# Fitting a nanobody to an enterobacterial AMP-binding protein

A serine near the end of the target chain sits on a strand, with both its backbone and its hydroxyl available for hydrogen bonds. Around it lie helices bearing leucines, cysteines and histidines. The target is an AMP-binding protein from Enterobacteriaceae, possibly just one domain of it, and the binder is a nanobody. All structures and binding outcomes here are computed, not measured.

Target sequence: HQQLRYTWAELAKAVDCCARGLLALGLQAGERVGIWSPNNAQWCITQFATAKIGVVLVNINPAYRLSELEYALKQSGCRWLICADAFKTSDYHAMLHELLPELESDAVGALQSHMLPELRGVISL

Starting nanobody: QVQLQESGGGLVQAGGSLRLSCAASGGTFGLASSGWFRQAPGKEREFVAASTWSGRRTYYADSVRGRFTISRDNAKNTVYLEMNSLKPEDTAVYYCAAAFIIAWGRKEPFRPAFWGQGTQVTVSS

Numbering runs sequentially along each chain rather than following an antibody scheme. Mutations are always in the binder and are made on the template, the best design so far, beginning with the starting nanobody. They are kept only if predicted binding improves.

## 1. What do p.Ser33Lys and p.Gly105Leu do?

Predicted binding is weaker. In the template, CDR1's Ser33 grazes target Leu125, and CDR3's Gly105 lies lightly against target Leu103 and the Asp106–Val108 loop. The larger replacements may crowd these spots, but the variant has no reliable placement to confirm it.

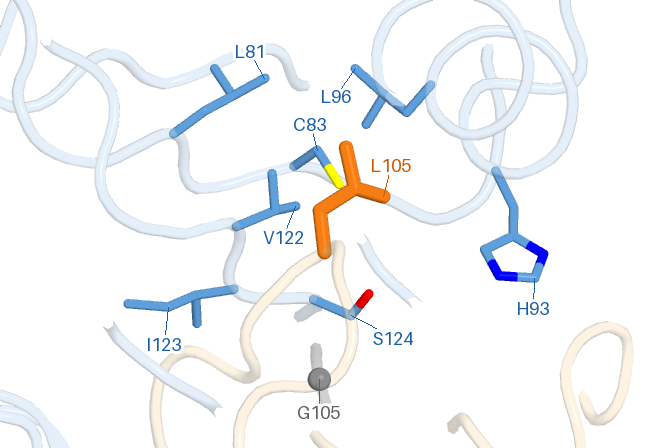
The p.Gly105Leu variant laid onto the template's pose near target Leu96, Val122 and Ile123, with the old side chain gray, the new one orange and target residues blue. In every panel, a dashed line is a polar contact in that particular model; the description keeps to bonds found in a majority of the models.

## 2. How do p.Ser33Thr, p.Ile101Thr and p.Phe114Asp fare?

They make predicted binding much weaker, and the complex cannot be modelled with confidence. In CDR3, Ile101 normally rests on target Gly21, Leu22 and Ile123, and Phe114 on target Cys17. Putting polar groups on these greasy surfaces is a plausible cost, though the small change at binder position 33 may also contribute.

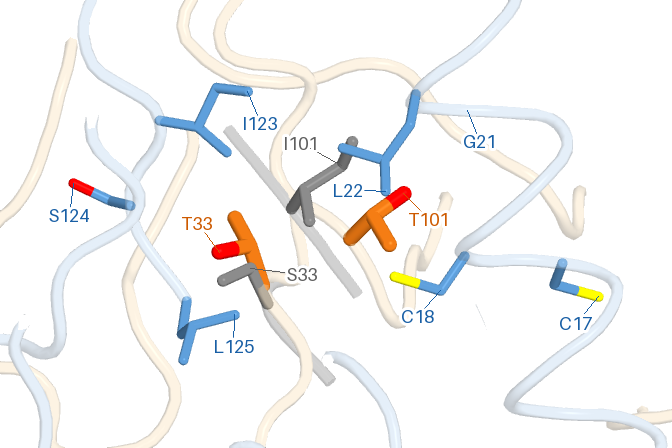
Mutations p.Ile101Thr and p.Ser33Thr laid onto the template's pose, near target Leu22, Ile123 and Leu125.

## 3. What comes of p.Arg56His with p.Phe100Tyr?

Predicted binding is about the same. In CDR2, histidine keeps the arginine's packing against target Asp85 but loses its salt bridge to target Asp91. In CDR3, tyrosine covers target Ala14 and Cys17 as phenylalanine does. The salt bridge looks dispensable, and the extra hydroxyl seems tolerated.

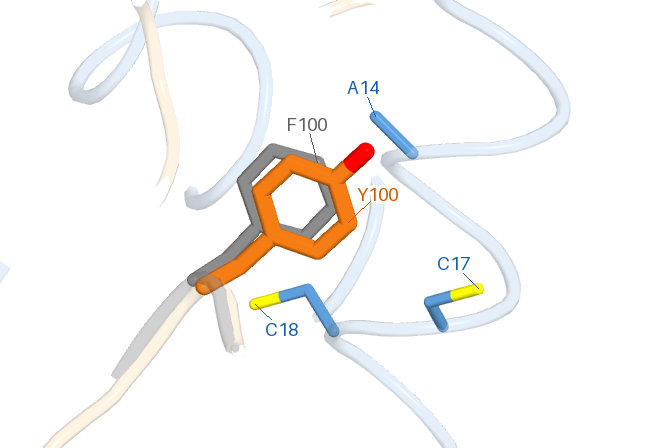
Mutation p.Phe100Tyr beside target Ala14, Cys17 and Cys18.

## 4. What happens with p.Ser54Ala and p.Arg111Gly?

The prediction is for much weaker binding, with no dependable pose. Alanine cannot make the hydrogen bond from CDR2's Ser54 to target Asp85. Glycine removes CDR3's Arg111 side chain, which bonds to the backbone of target Ala24 and leans on target Leu25, and it may also loosen the loop. Either mutation could be responsible.

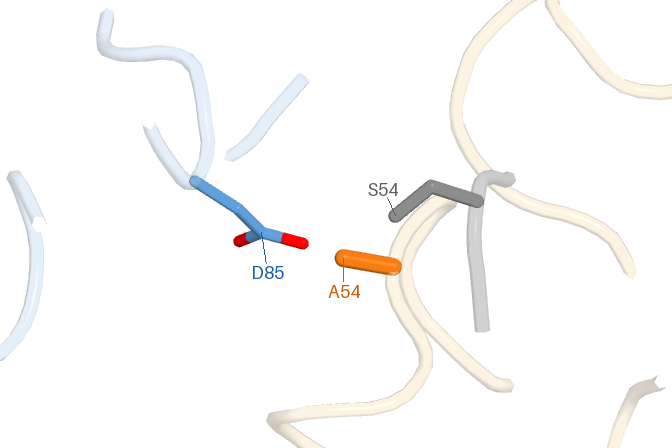
Mutation p.Ser54Ala next to target Asp85.

## 5. Where do p.Ile102Asn, p.Gly105Ala and p.Arg106Tyr lead?

They lead to much weaker predicted binding, and the binder's position becomes uncertain. In the template, binder Ile102 pairs backbones with target Ser124. Binder Arg106 does likewise with target Asp106 and Val108, and also bonds to the backbone of target Ser105. Backbone bonds can survive a side-chain swap, so the trouble may be an altered CDR3 shape.

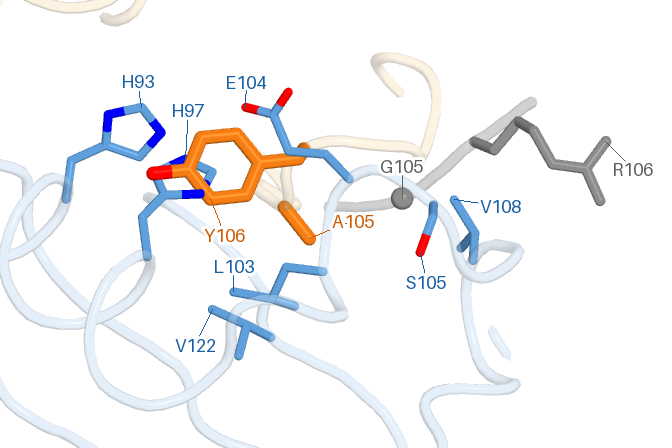
Mutations p.Arg106Tyr and p.Gly105Ala laid onto the template's pose, near target Leu103, Ser105 and Val108.

## 6. What is the effect of p.Gly105Trp and p.Arg111Ile?

Binding is predicted to be weaker. The new tryptophan packs against target Leu103, Val108 and Val122, while the isoleucine keeps contact with target Leu25 but loses the bond to Ala24.

Their neighbours suffer: binder Trp104 loses its packing on target Ile123 and its side-chain bond to Ser124, and binder Arg106 loses its bond to target Ser105. Added bulk seems to disturb existing contacts.

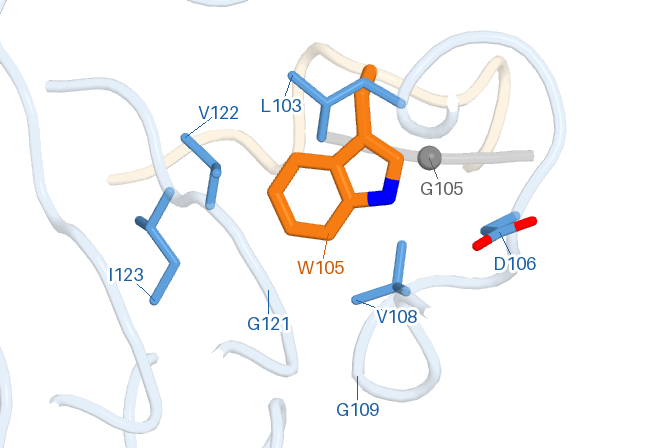
Mutation p.Gly105Trp among target Leu103, Val108 and Val122.

## 7. What about p.Gly105Arg, p.Lys107Val and p.Arg111Phe?

This combination weakens predicted binding. Binder Arg105 reaches target Val108, binder Val107 loses the lysine's faint touch there, and binder Phe111 lies on target Ala24 and Leu25 without a hydrogen bond.

Binder Trp104 gains target Cys83 and binder Phe114 gains target Lys13, but the neighbouring contacts lost in design 6 vanish again. Both designs replace binder Gly105 and Arg111, so they cannot separate the two.

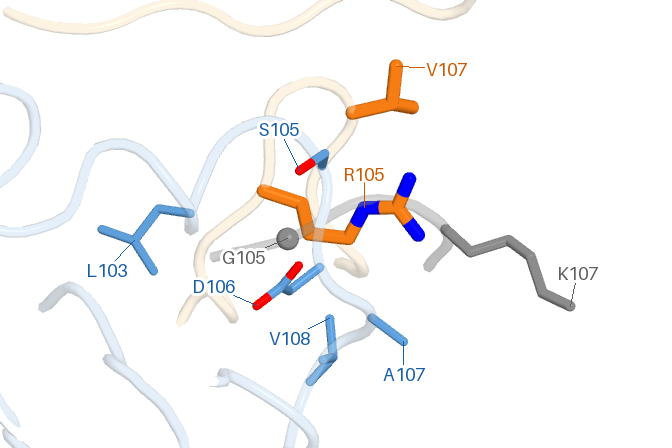
Mutations p.Gly105Arg and p.Lys107Val beside target Asp106, Ala107 and Val108.

## 8. How do p.Thr52Tyr, p.Pro109Gly and p.Phe114Asn play out?

Predicted binding is essentially unchanged. Where CDR2's threonine only brushes target Asp85, tyrosine bonds to the backbones of Asp85 and Leu125 and packs against both, along with Ser124. Binder Arg56 also gains a salt bridge to target Asp85.

Meanwhile, binder Asn114 nearly lets go of target Cys17, binder position 109 stays peripheral, and CDR3 loses some packing on target Val108 and Ile123. Gains and losses may cancel.

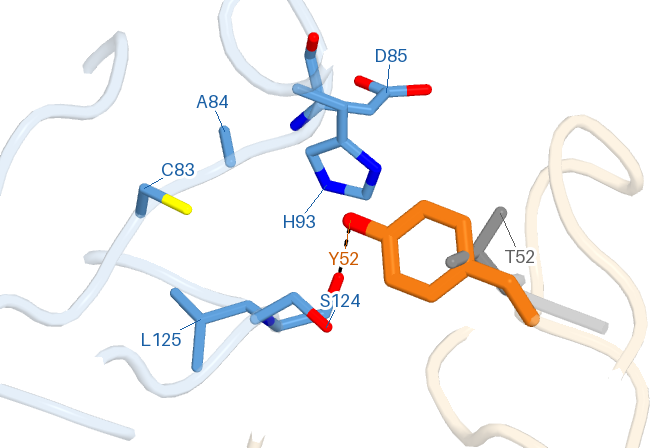
Mutation p.Thr52Tyr near target Asp85, Ser124 and Leu125.

## 9. What follows from p.Tyr59Ser, p.Ile102Val and p.Gly105Asp?

Much weaker binding is predicted, and no convincing arrangement emerges. CDR2's Tyr59 only skims target Ser124 in the template, and valine is a modest change at binder position 102. Aspartate at binder position 105 would put a charge near target Leu103, Val108 and the like-charged Asp106, making it a reasonable but unproven suspect.

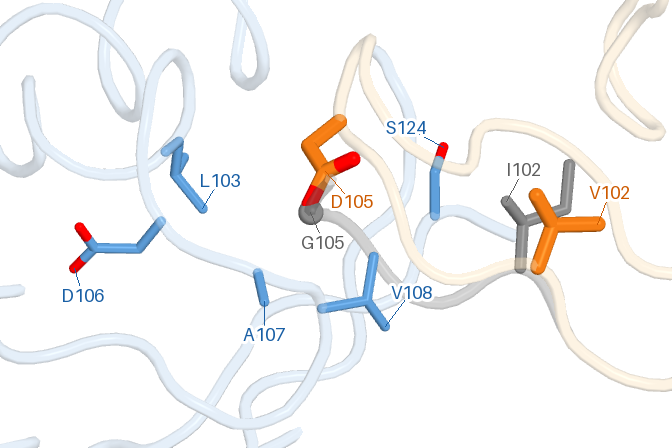
Mutations p.Ile102Val and p.Gly105Asp with target Leu103, Asp106, Val108 and Ser124.

## 10. What do p.Arg57Gly, p.Tyr59Arg and p.Gly105Leu bring?

Predicted binding comes out much weaker, without a trustworthy pose. Glycine removes the CDR2 side chain that lies against target His93, and arginine puts a charge near target Ser124. Every design replacing binder Gly105 has fared worse, suggesting that CDR3 needs glycine's small size or flexibility, although other mutations always come along.

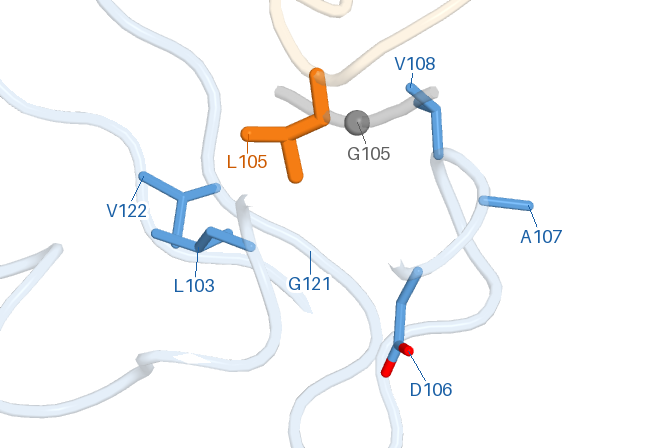
Mutation p.Gly105Leu near target Leu103, Val108 and Val122.

## 11. How does the binder take p.Arg57Ser, p.Ile102Leu and p.Arg111Asn?

Predicted binding holds roughly level. Binder Ser57 keeps contact with target His93 and adds a hydrogen bond to it, while binder Leu102 preserves the backbone pairing with target Ser124. Binder Asn111 gives up the arginine's contacts and only grazes target Ala24. Neither arginine appears essential in this combination.

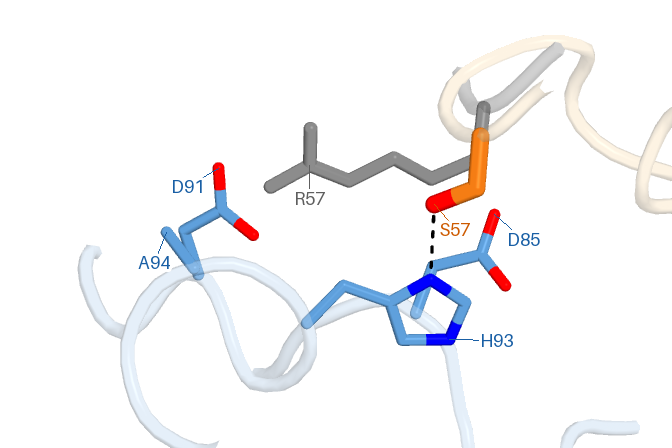
Mutation p.Arg57Ser near target Asp85, Asp91 and His93.

## 12. What results from p.Leu31Phe, p.Ile101His and p.Arg111Tyr?

The result is weaker predicted binding. CDR1's Phe31 keeps target Tyr6 and Ala41 but trades Gln42 for Ile45. Binder His101 keeps target Leu22 and Ile123 but trades Gly21 for Cys18, and binder Tyr111 touches target Leu25 without bonding to Ala24.

The binder also loses Thr28's contact with target Tyr6, the salt bridge to target Asp91 and the bond to target Ser105. Histidine may suit its nonpolar patch poorly, as threonine might in design 2.

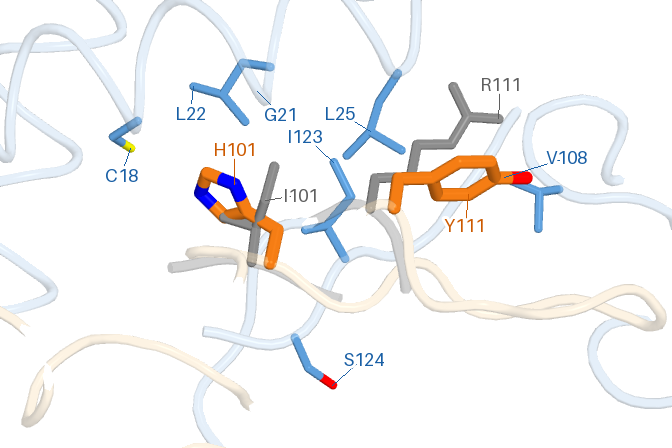
Mutations p.Ile101His and p.Arg111Tyr with target Cys18, Leu22, Leu25 and Ile123.

## 13. What do p.Ile102Leu and p.Arg111Leu do together?

Predicted binding is stronger, and this design becomes the template. Binder Leu102 keeps the backbone bond to target Ser124, while binder Leu111 has no lasting target contact.

Elsewhere, binder Phe100 leaves target Ala14 and gains Gln42 and Leu125, and binder Arg106 gains target Glu104. Some packing on target Val108 and Ile123 is lost. CDR3 may settle more favorably, but the mutated residues' own contacts do not explain the gain, and Leu102 also appears in the level design 11.

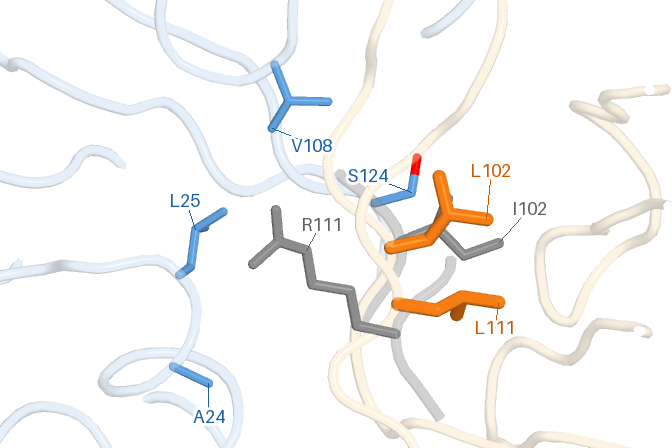
Mutations p.Ile102Leu and p.Arg111Leu with target Ala24, Leu25, Val108 and Ser124.

## 14. How do p.Arg56Asn, p.Leu102Ser and p.Trp104Pro turn out?

Predicted binding is much weaker, and the docking is unresolved. In the template, binder Trp104 nestles among target His93, Leu96, His97, Leu103 and Val122, bonding to the Val122 backbone and to Ser124. Proline has neither the large ring system nor a backbone NH to donate. That is a likely cause, though the binder also loses its Leu102 side chain and Arg56's salt bridge to target Asp91.

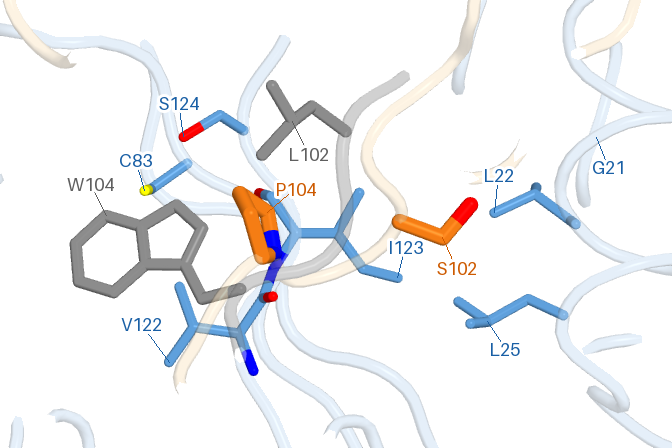
Mutations p.Trp104Pro and p.Leu102Ser laid onto the template's pose, near target Val122, Ile123 and Ser124.

## 15. What happens under p.Phe29Ile, p.Trp53Asn and p.Trp104Gly?

Predicted binding is far weaker, and the nanobody adopts a different pose. Binder Gly104 makes just a backbone bond to target Leu103 in place of the tryptophan's network. Binder positions 29 and 53, neither steadily engaged in this template, now make contact: Ile29 with target Gly21, Leu22 and Leu25, and Asn53 with target Leu125. Together with design 14, this suggests that Trp104 anchors the pose.

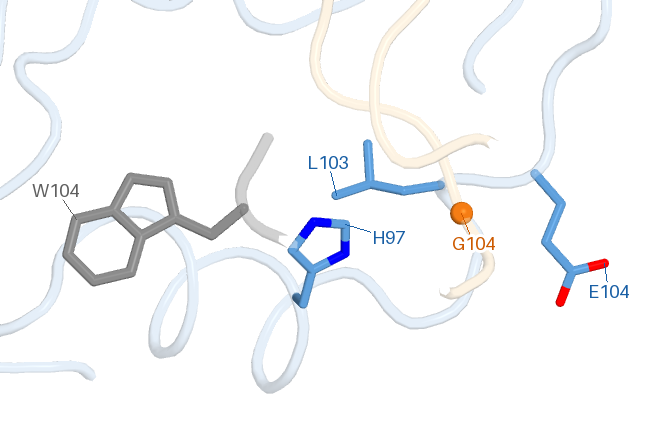
Mutation p.Trp104Gly, with the old binder laid onto the new pose, near target His97, Leu103 and Glu104.

## 16. Where do p.Leu31Gly, p.Ala32Phe and p.Glu108Tyr take the design?

They give stronger predicted binding and are kept. In CDR1, Leu31 only brushes target Tyr6 and Gln42 in the template, whereas Gly31 bonds to Gln42 through its backbone. Binder Phe32 covers target Ala14 and Cys17, where alanine had no steady contact. Binder Tyr108, like the glutamate, hardly reaches target Val108.

Binder Gly30 also gains a backbone bond to target Tyr6, binder Trp53 meets target Leu4, and binder Phe100 regains target Ala14. A reshaped CDR1 is a plausible explanation, though no mutation is tested alone.

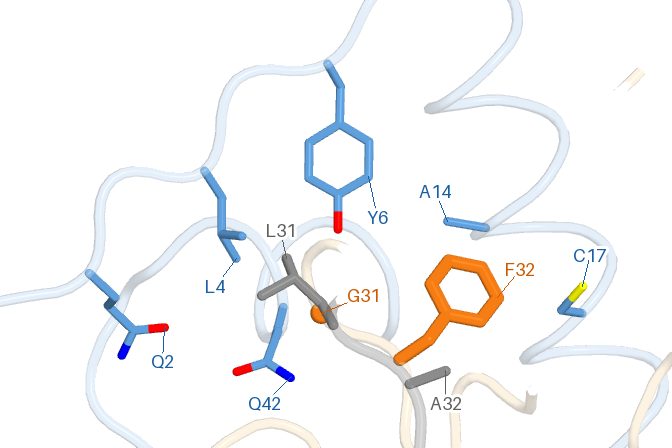
Mutations p.Leu31Gly and p.Ala32Phe with target Tyr6, Ala14, Cys17 and Gln42.

## What does this target want from a binder?

Design 16 is the best overall, carrying p.Leu31Gly, p.Ala32Phe, p.Ile102Leu, p.Glu108Tyr and p.Arg111Leu. Its predicted binding is much stronger than the starting nanobody's, and its modelled interface is moderately confident.

Final nanobody: QVQLQESGGGLVQAGGSLRLSCAASGGTFGGFSSGWFRQAPGKEREFVAASTWSGRRTYYADSVRGRFTISRDNAKNTVYLEMNSLKPEDTAVYYCAAAFILAWGRKYPFLPAFWGQGTQVTVSS

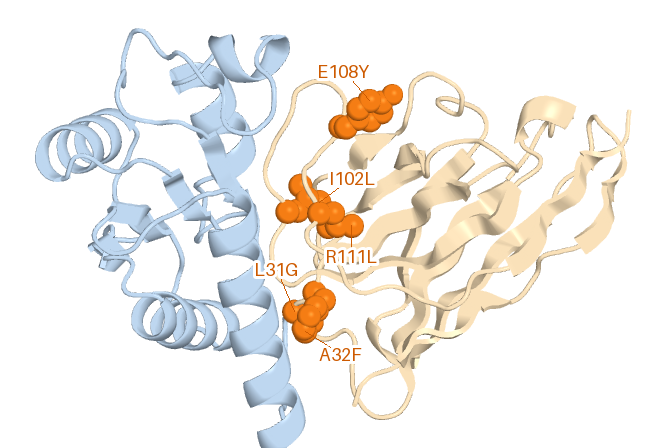
The final complex, with the target pale blue, the binder pale orange and side chains that differ from the start as orange spheres.

The predictions favor a CDR3 that pairs backbones with target Val122, Ser124 and Asp106 while covering the nearby nonpolar surface. That means tryptophan at binder position 104 for the pocket around target Leu96, isoleucine at 101 against target Leu22 and Ile123, leucine or isoleucine at 102, and glycine at 105.

Around target Ala14 and Cys17, they favor aromatic rings at binder positions 32 and 100, with glycine at 31 allowing a backbone bond to target Gln42. CDR2 supplies polar partners, with Ser54 and Arg56 facing target Asp85 and Arg57 facing target His93 and His97, though both arginines seem replaceable. Leucine does best at binder position 111, for reasons that remain unclear.

Since every design combines mutations, the cautions are inferences: avoid removing binder Trp104, adding a side chain at 105, or making 101 or 102 polar. Extra contacts appear to be worth little when they disturb this CDR3 core.